The starting design is an antibody Fv that sits across a loop and the following helix of a DUF4224 domain-containing protein. Nothing here is measured in the lab: all structures and binding effects are computed predictions.

Target: MYLTAEQLSELTGLRPNQRAAIRRWLASRGWVFTTSATGFPQVLTRYHDARMMGQIAASQEQAAEIEPNYGAFAK

Starting Fv: VH: EVQLQQSGTVLARPGASVKMSCKASGYTSTDDTIHWVKQRPGQGLEWIGTIDIEETEASYNQKFKGKAKLTAVTSASTAYMEVSSLTNEDSAVYYCTRVSGGGYGPLDYWGQGTSVTVSS VL: DVLMTQTPLSLPVSLGDQASISCRSSQSFPKSNGNAFLEWYLQKPGQSPKLLIYKVSNRASGVPDRFSGSGSGTDFTLKISRVEAEDLGVYYCFQGDYQDTFGGGTKLEIK

The two are predicted to dock like this:
């Protein structure tokens, strides 16, 4: 399930109909999302919840910080 | 200081089209979203649509789809609105107004308006 | 689509009076505690509209504290505690939670 326009508005502080601004807000902060055919940003609810709980790092930060250390991880 | 400068008064014939402009100055940001608003003489304000300057992405009030076309030139911080198939009902003042680059808020800056008169 | 109904259409006052303008929406705004994109604008004769209140109750920069906004759900109010001559004009409510919509306007005028 994807976040609603209202939930994205709550997250970003942006008006629900500001699709381009919401996409820029998400991209600049390393959020993972896809874009619908009408330009609506699609953020999975489960991903949002996990990230807000500190269980997932921003994709850019994750790439920059992880490479030296994750070669040693047992996963 | 942010200013929105709109193009001048238009006198037009029925069936023609008019293209008007809205140029932002004083704070140049491609993050701005420009809204267009119609006001007929003695009437209230009516939202037409919005355009994101950076993406040149428009969305419309259903009432104005096919009547109004929104475009922008990002490098010039200029939005355009074309109103087609003009009738007397299109005689109005047309305002552009801005939501700031973050898209957070209200319509905080307004252009002076472009008056369009359609006469037979 | 959301309809925004303002009452009254015309509000004659004496200078120094309190004025109250109502805006009622056809749909409830789901955001709580004044987080709706509900705004008030003043348009003076021959001028462009100017922002007064955003997010229900926040005054825009430079707006005197005699202006206050309140409300929730479907019912919103703009109050002017002491009307001054510079406050005369047409007041519009506006909502940005659905398809952007202005109210029909309320003309504040001197008796």

H: and L: mark the binder's heavy and light chains, each numbered sequentially, and unprefixed residues belong to the target. CDR-H3 and the light chain surround the G13–Q18 loop, where L:E39 pairs with R15. Acidic residues in CDR-H1 and CDR-H2 face R23 and R24 on the helix. Each trial is compared with the parent sequence, meaning the best design so far.

The first trial is H:A58→S/H:S59→G/L:D97→I. The heavy-chain residues graze R19, and L:D97 grazes P16. The combination is predicted to be damaging. The variant has no reliable pose, and such faint original contacts do not explain why.

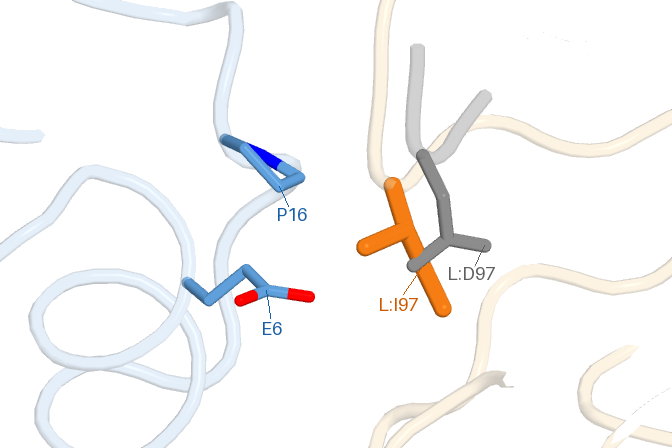
L:D97→I near E6 and P16, with the old side chain gray, the new one orange and target residues blue. The close-ups each come from a single predicted structure, whose polar contacts are dashed; the description keeps to bonds found in a majority of the models.

Next, H:P106→I/L:D100→L replaces a proline at the edge of R15 and an aspartate hydrogen-bonded to N17. The calculation disfavors it. No dependable geometry emerges, but leucine cannot make that side-chain hydrogen bond, which may contribute.

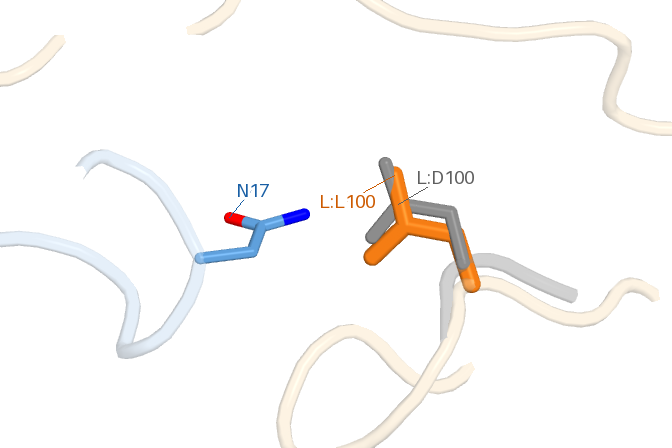
L:D100→L beside N17.

In H:V99→Y/L:E39→N/L:Y98→F, the valine brushes R15, the glutamate forms a salt bridge with it, and the tyrosine skims N17. This is a predicted loss, with the binding mode unresolved. Removing the countercharge for R15 is a plausible cause, as is crowding by the new tyrosine.

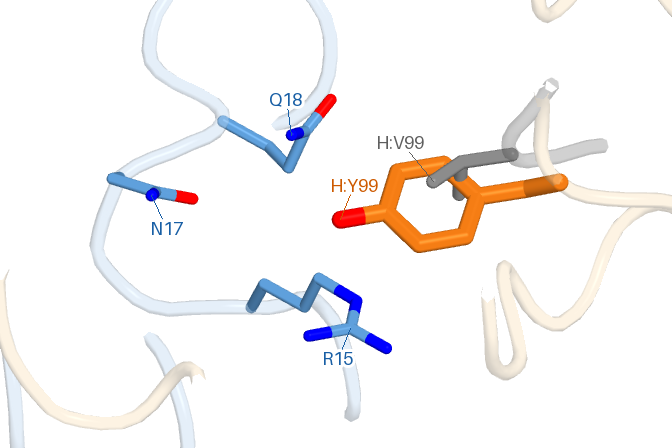
H:V99→Y overlaid on the parent's pose, with R15, N17 and Q18.

H:Y104→G/H:P106→A/L:D100→R changes the tyrosine lying against G13 and L14, the proline near R15 and the partner of N17. It is predicted to be severely damaging. Without a trustworthy pose the reason is an inference: glycine gives up the ring's packing, while arginine brings positive charge toward an already basic site.

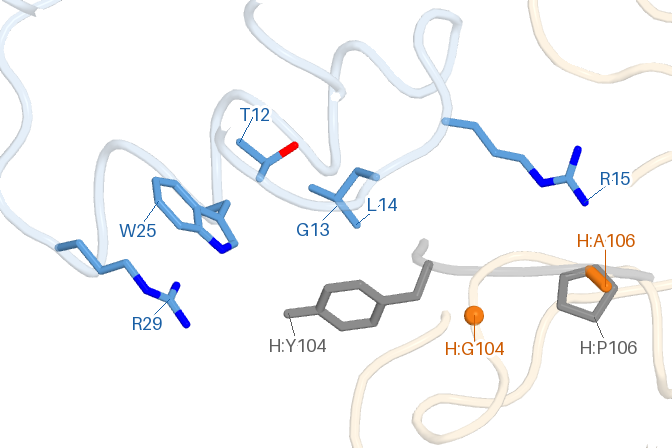
H:Y104→G/H:P106→A overlaid on the parent's pose, near G13, L14 and R15.

With H:E57→T/L:F37→Y, the residues in question are a glutamate paired with R23 and a phenylalanine resting on L14, R15 and P16. The result is a predicted loss, and the variant cannot be placed reliably. Threonine cannot preserve the charge pair, and the added hydroxyl may fit poorly against the loop.

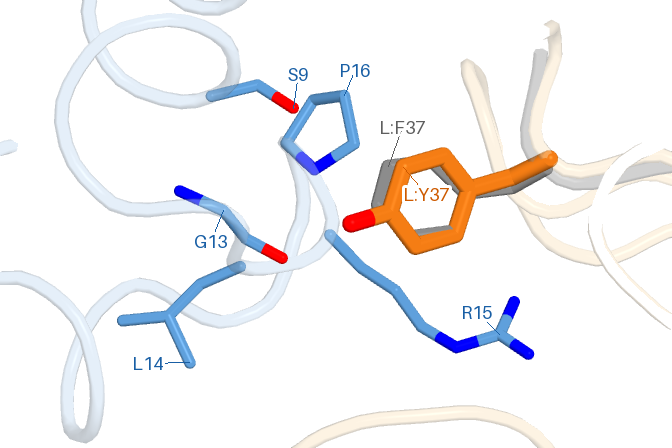
L:F37→Y overlaid on the parent's pose, with L14, R15 and P16.

The following trial is H:D31→E/L:K31→L/L:F37→L. H:D31 holds R24 through a salt bridge and a backbone hydrogen bond, L:K31 hydrogen-bonds to S9, and L:F37 covers L14–P16. The calculation disfavors the set and leaves its pose uncertain. The leucines remove a hydrogen-bond donor and a flat aromatic face, and either could matter.

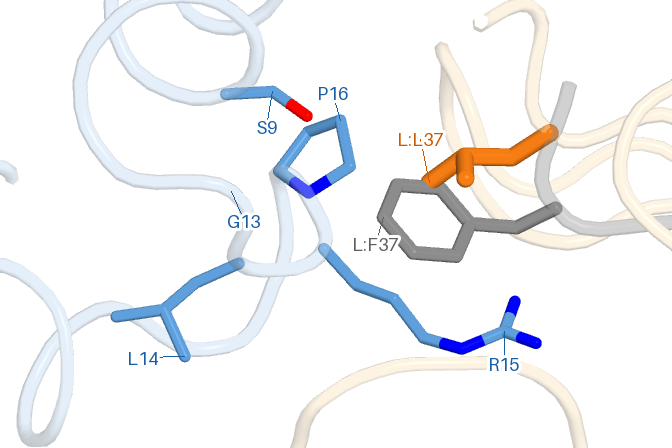
L:F37→L next to L14, R15 and P16.

H:D31→E/H:D52→V alters both aspartates that pair with R24, of which H:D52 also contacts A20. A large loss is predicted, with no credible pose. Glutamate keeps its charge whereas valine does not, so H:D52 is the likelier source of trouble, though it is not tested alone.

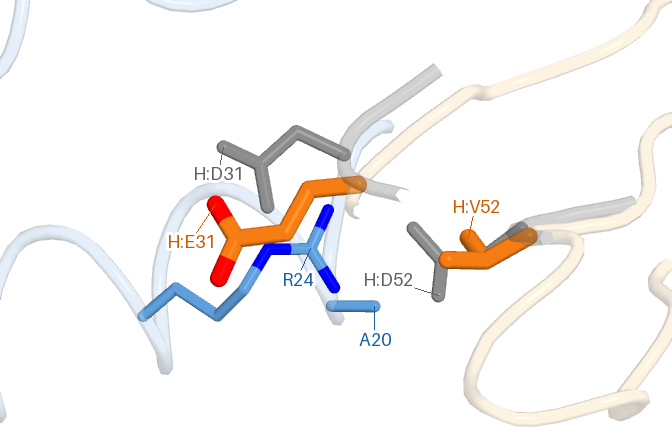
H:D31→E/H:D52→V overlaid on the parent's pose, with A20 and R24.

In H:T33→R/H:D52→Y/H:P106→S, the threonine leans on and hydrogen-bonds to Q18, the aspartate meets A20 and R24, and the proline borders R15. This is strongly disfavored by the calculation. The new contacts are unclear, but losing an acid and adding bulk and positive charge probably suits this arginine-rich helix badly.

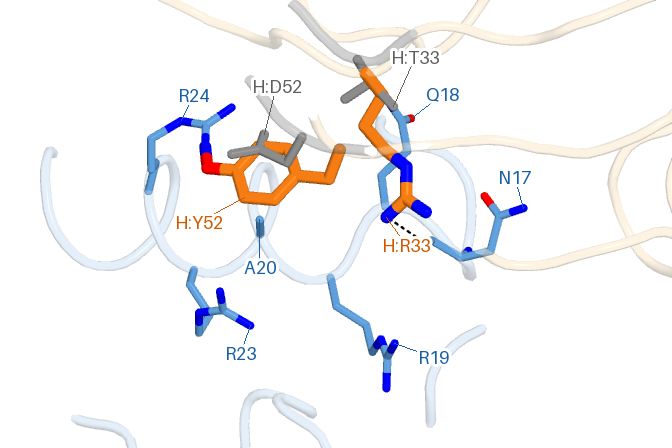
H:T33→R/H:D52→Y near Q18, A20 and R24.

H:T33→E/H:T56→V/H:A58→P changes the same partner of Q18, a threonine without lasting target contact, and the alanine skimming R19. It is predicted to be tolerated, about level with the parent sequence, and is not carried forward. H:E33 lies against Q18 without the hydrogen bond, H:V56 stays uninvolved, and the H:P58 backbone hydrogen-bonds to R19. The backbone bond between H:G103 and R15 disappears, so gains and losses may cancel.

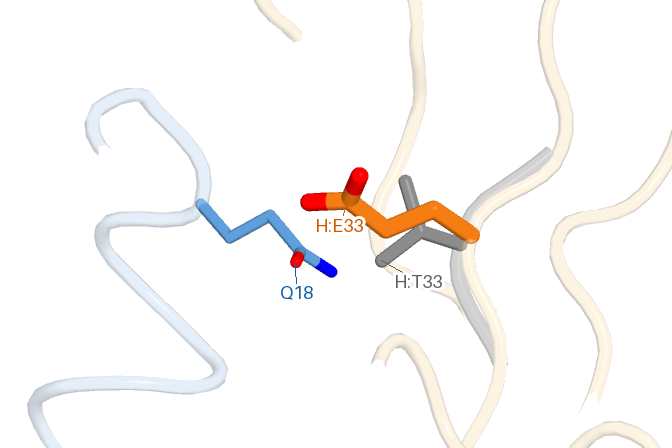
H:T33→E beside Q18.

Next is H:S59→D/H:G102→N/L:G96→R. All three original contacts are light: the serine with R19, H:G102 with L14 and A21, and L:G96 with R15 and P16. The prediction is a large loss, without a settled pose. These glycines may leave room that larger residues cannot spare, and the new arginine could repel R15.

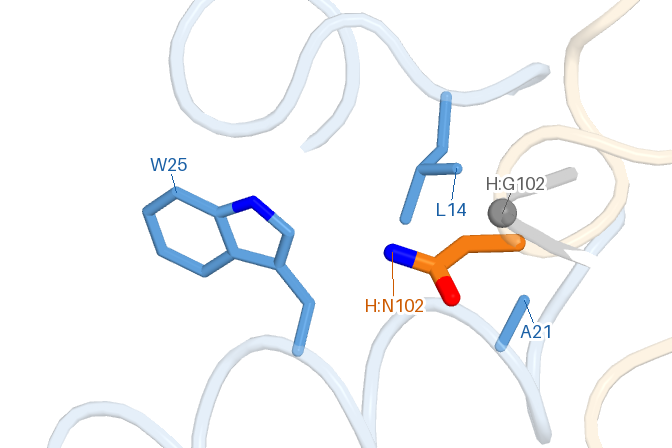
H:G102→N overlaid on the parent's pose, with L14, A21 and W25.

L:F37→Q/L:D97→V/L:Y98→F replaces the ring over L14–P16 and residues marginally touching P16 and N17. The calculation disfavors it and offers no firm geometry. Glutamine is a poor substitute for a broad nonpolar face, which may explain part of the loss.

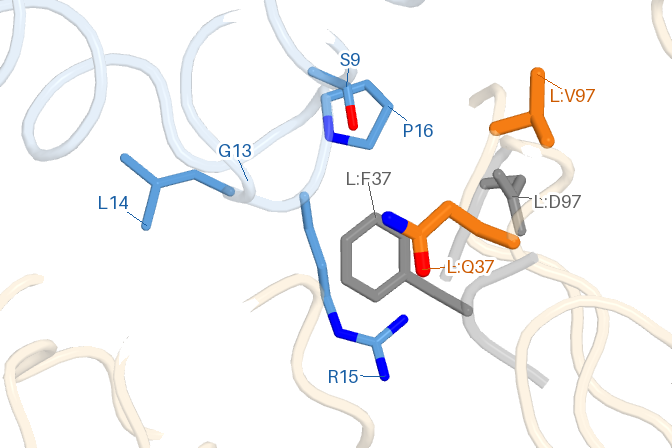
L:F37→Q/L:D97→V around L14, R15 and P16.

H:D31→E/H:E57→D/L:F94→W adjusts the lengths of acids paired with R24 and R23, respectively, and enlarges a ring just reaching R15. It is predicted to be tolerated, with no real gain, so the parent sequence stays. H:E31 now contacts L14 and makes a backbone hydrogen bond to Q18, H:D57 pairs with R19 and touches A20, and L:W94 remains peripheral.

Elsewhere, H:E55 picks up R23 and R24, and the H:T30 backbone bonds to R24, while H:T33–Q18, H:G103–R15 and H:Y104–G13 lose their respective hydrogen bonds or packing. Keeping the acids apparently lets the helix arginines trade partners.

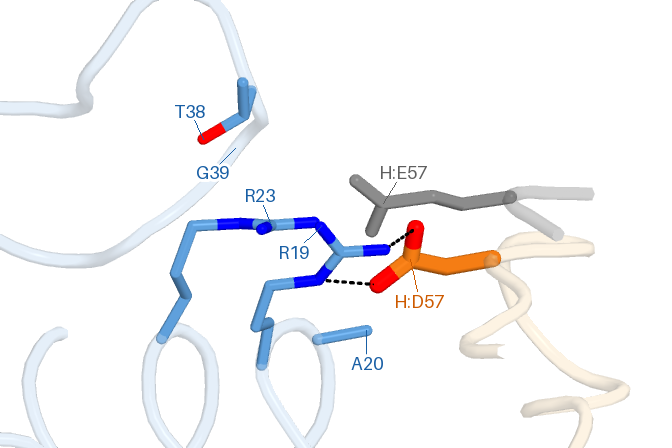
H:E57→D near R19, A20 and R23.

H:E57→K/H:V99→S/L:F37→Y targets the partner of R23, the valine bordering R15 and the ring on L14–P16. It is predicted to be severely damaging, and no pose is reliable. The loss exceeds that of the earlier H:E57→T/L:F37→Y, consistent with lysine repelling the arginines, although the serine could also contribute.

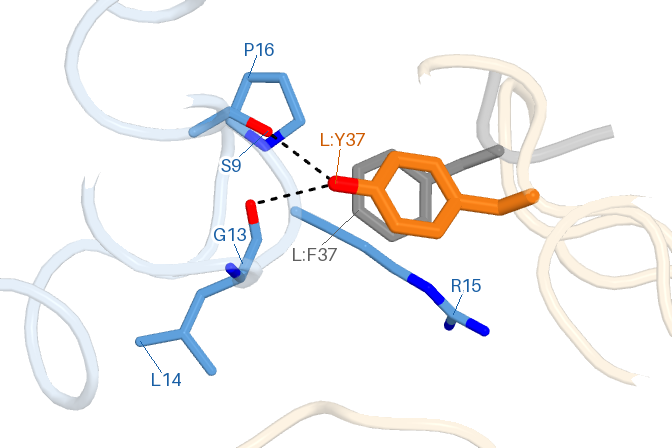
L:F37→Y against L14, R15 and P16.

In H:E55→D/L:F94→Y/L:D100→N, the old residues rest against A20, graze R15 and hydrogen-bond to N17, respectively. The outcome is a predicted loss. With the pose uncertain and all three mutations conservative, the contacts give no clear explanation.

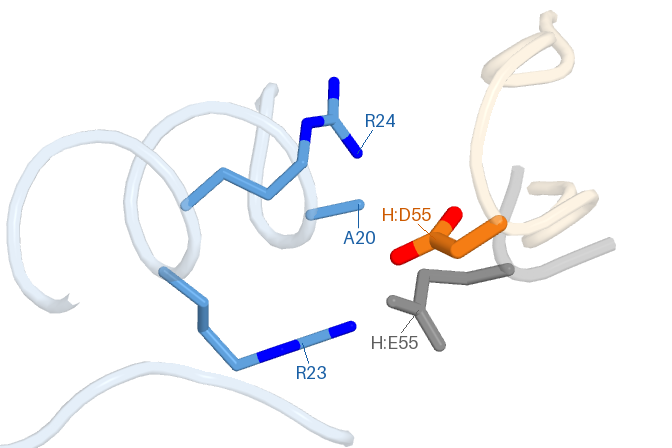
H:E55→D near A20, R23 and R24.

H:T33→E/H:E54→P/L:D100→N changes the partners of Q18 and N17, plus a glutamate only brushing R24. This is predicted to be advantageous and becomes the parent sequence. H:E33 both packs against and hydrogen-bonds to Q18, H:P54 rests on R24, and L:N100 keeps the bond to N17. H:E55 gains a salt bridge to R24, and H:S59 and the H:A58 backbone bond to R19, though the H:G103–R15 backbone bond goes.

Proline may shape CDR-H2 so that it meets the helix more closely. The other two mutations have appeared in sets that bring no gain, but these comparisons do not isolate the proline.

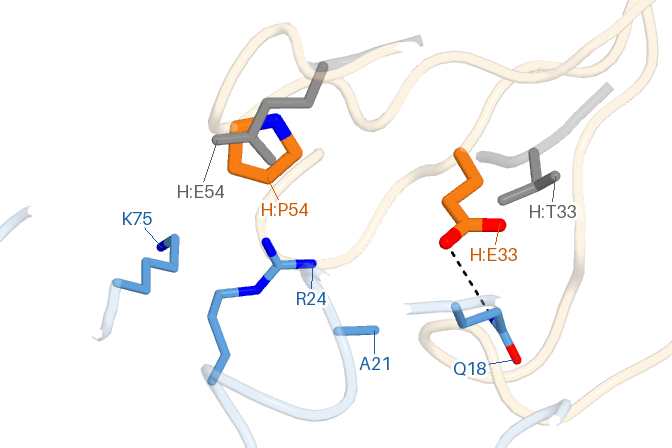
H:T33→E/H:E54→P with Q18, A21 and R24.

On this background comes H:G105→L/H:P106→A/L:Q99→G. The glycine backbone hydrogen-bonds to R15, the proline grazes it, and the glutamine has no persistent target contact. The calculation favors the set, and all three are carried forward. H:L105 retains the backbone bond and adds packing against L14, H:A106 stays marginal, and the L:G99 backbone bonds to N17. H:V99 also settles against R15.

The added nonpolar contact plausibly helps offset the loss of H:Y104 packing at G13 and of hydrogen bonds from H:E33 and H:G103 to Q18. H:P106→A also occurs in an earlier heavy loss, so it earns no credit of its own.

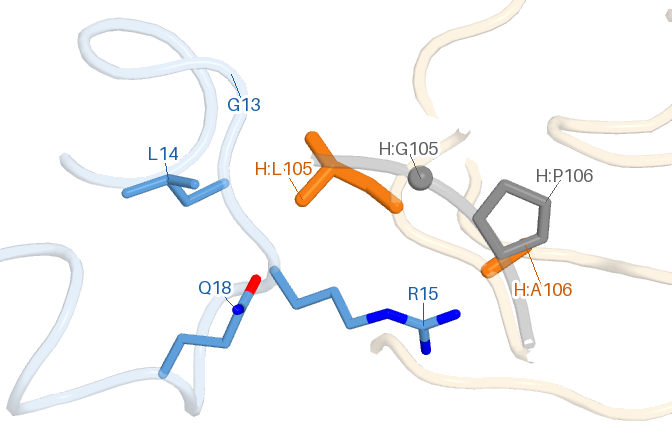
H:G105→L/H:P106→A near L14, R15 and Q18.

H:I53→M/H:V99→L replaces an isoleucine with no regular target contact and the valine now against R15. It gives a predicted gain and becomes the parent sequence. H:M53 still makes no steady contact, while H:L99 reaches both R15 and Q18. H:E33 recovers its bond to Q18 and H:L105 extends its packing to R15, although L:D97 ends up near the like-charged E6.

Leucine may fill this space better than valine, without the bulk of tyrosine or the polarity of serine, both seen in disfavored sets. An indirect effect of methionine remains possible.

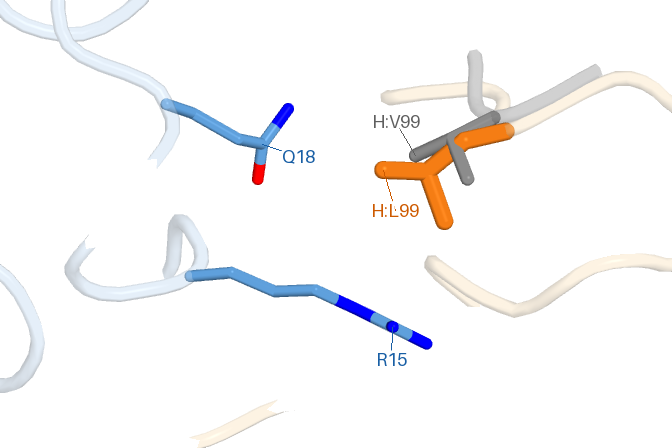
H:V99→L with R15 and Q18.

In H:P54→S/H:E57→T, the proline lies against R24, while the glutamate by now rests on R19 and forms salt bridges with R19 and R23. The pair is predicted to be damaging and is dropped. H:S54 still contacts R24, but H:T57 only skims A20. The H:A58–R19 backbone bond and L:K31 packing at E6 also vanish, and neither new H:E55 contact with A20 nor relief of the L:D97–E6 clash of charges makes up for it. Losing the acid at H:57 is the likeliest cause, since aspartate is the only replacement there that appears in a tolerated set.

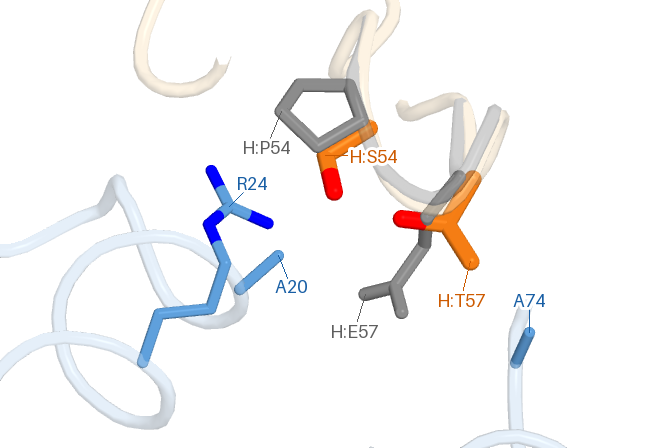
H:P54→S/H:E57→T near A20 and R24, with the parent overlaid on the new pose.

The best design overall carries H:T33→E/H:I53→M/H:E54→P/H:V99→L/H:G105→L/H:P106→A/L:Q99→G/L:D100→N. The calculation favors it by a wide margin over the start, with moderate confidence in the modelled interface.

Final Fv: VH: EVQLQQSGTVLARPGASVKMSCKASGYTSTDDEIHWVKQRPGQGLEWIGTIDMPETEASYNQKFKGKAKLTAVTSASTAYMEVSSLTNEDSAVYYCTRLSGGGYLALDYWGQGTSVTVSS VL: DVLMTQTPLSLPVSLGDQASISCRSSQSFPKSNGNAFLEWYLQKPGQSPKLLIYKVSNRASGVPDRFSGSGSGTDFTLKISRVEAEDLGVYYCFQGDYGNTFGGGTKLEIK

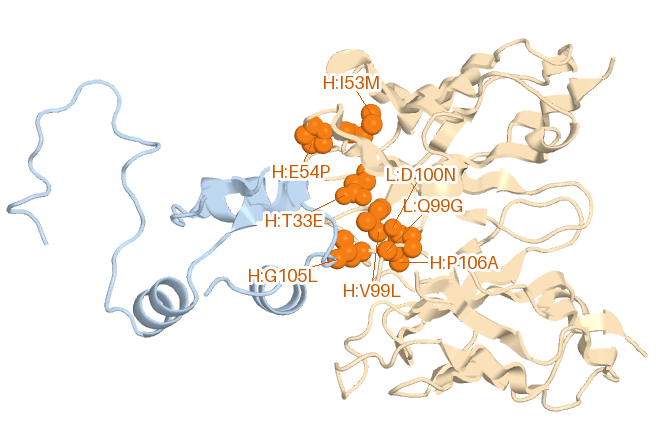
The whole final complex, with the target pale blue, the binder pale orange and side chains that differ from the start as orange spheres.

For this target, the predictions favor acidic residues along the basic helix: H:D31, H:D52 and H:E55 for R24, H:E55 and H:E57 for R23, and H:E57 for R19. H:P54 adds packing at R24. At the loop, they favor nonpolar side chains around L14–P16, supplied by L:F37, H:L99 and H:L105, with L:E39 balancing the charge on R15. Hydrogen bonds from H:E33 to Q18, and from the backbones of H:A58, H:L105 and L:G99 to R19, R15 and N17, complete that surface, while L:K31 pairs with E6 at the edge.

The predictions argue against adding positive charge near the arginines, removing the acids at H:52, H:57 or L:39, replacing L:F37, stripping the ring from H:Y104, or enlarging H:G102 and L:G96. Since every trial combines mutations, these preferences are inferred from patterns, and the contribution of any single residue remains uncertain.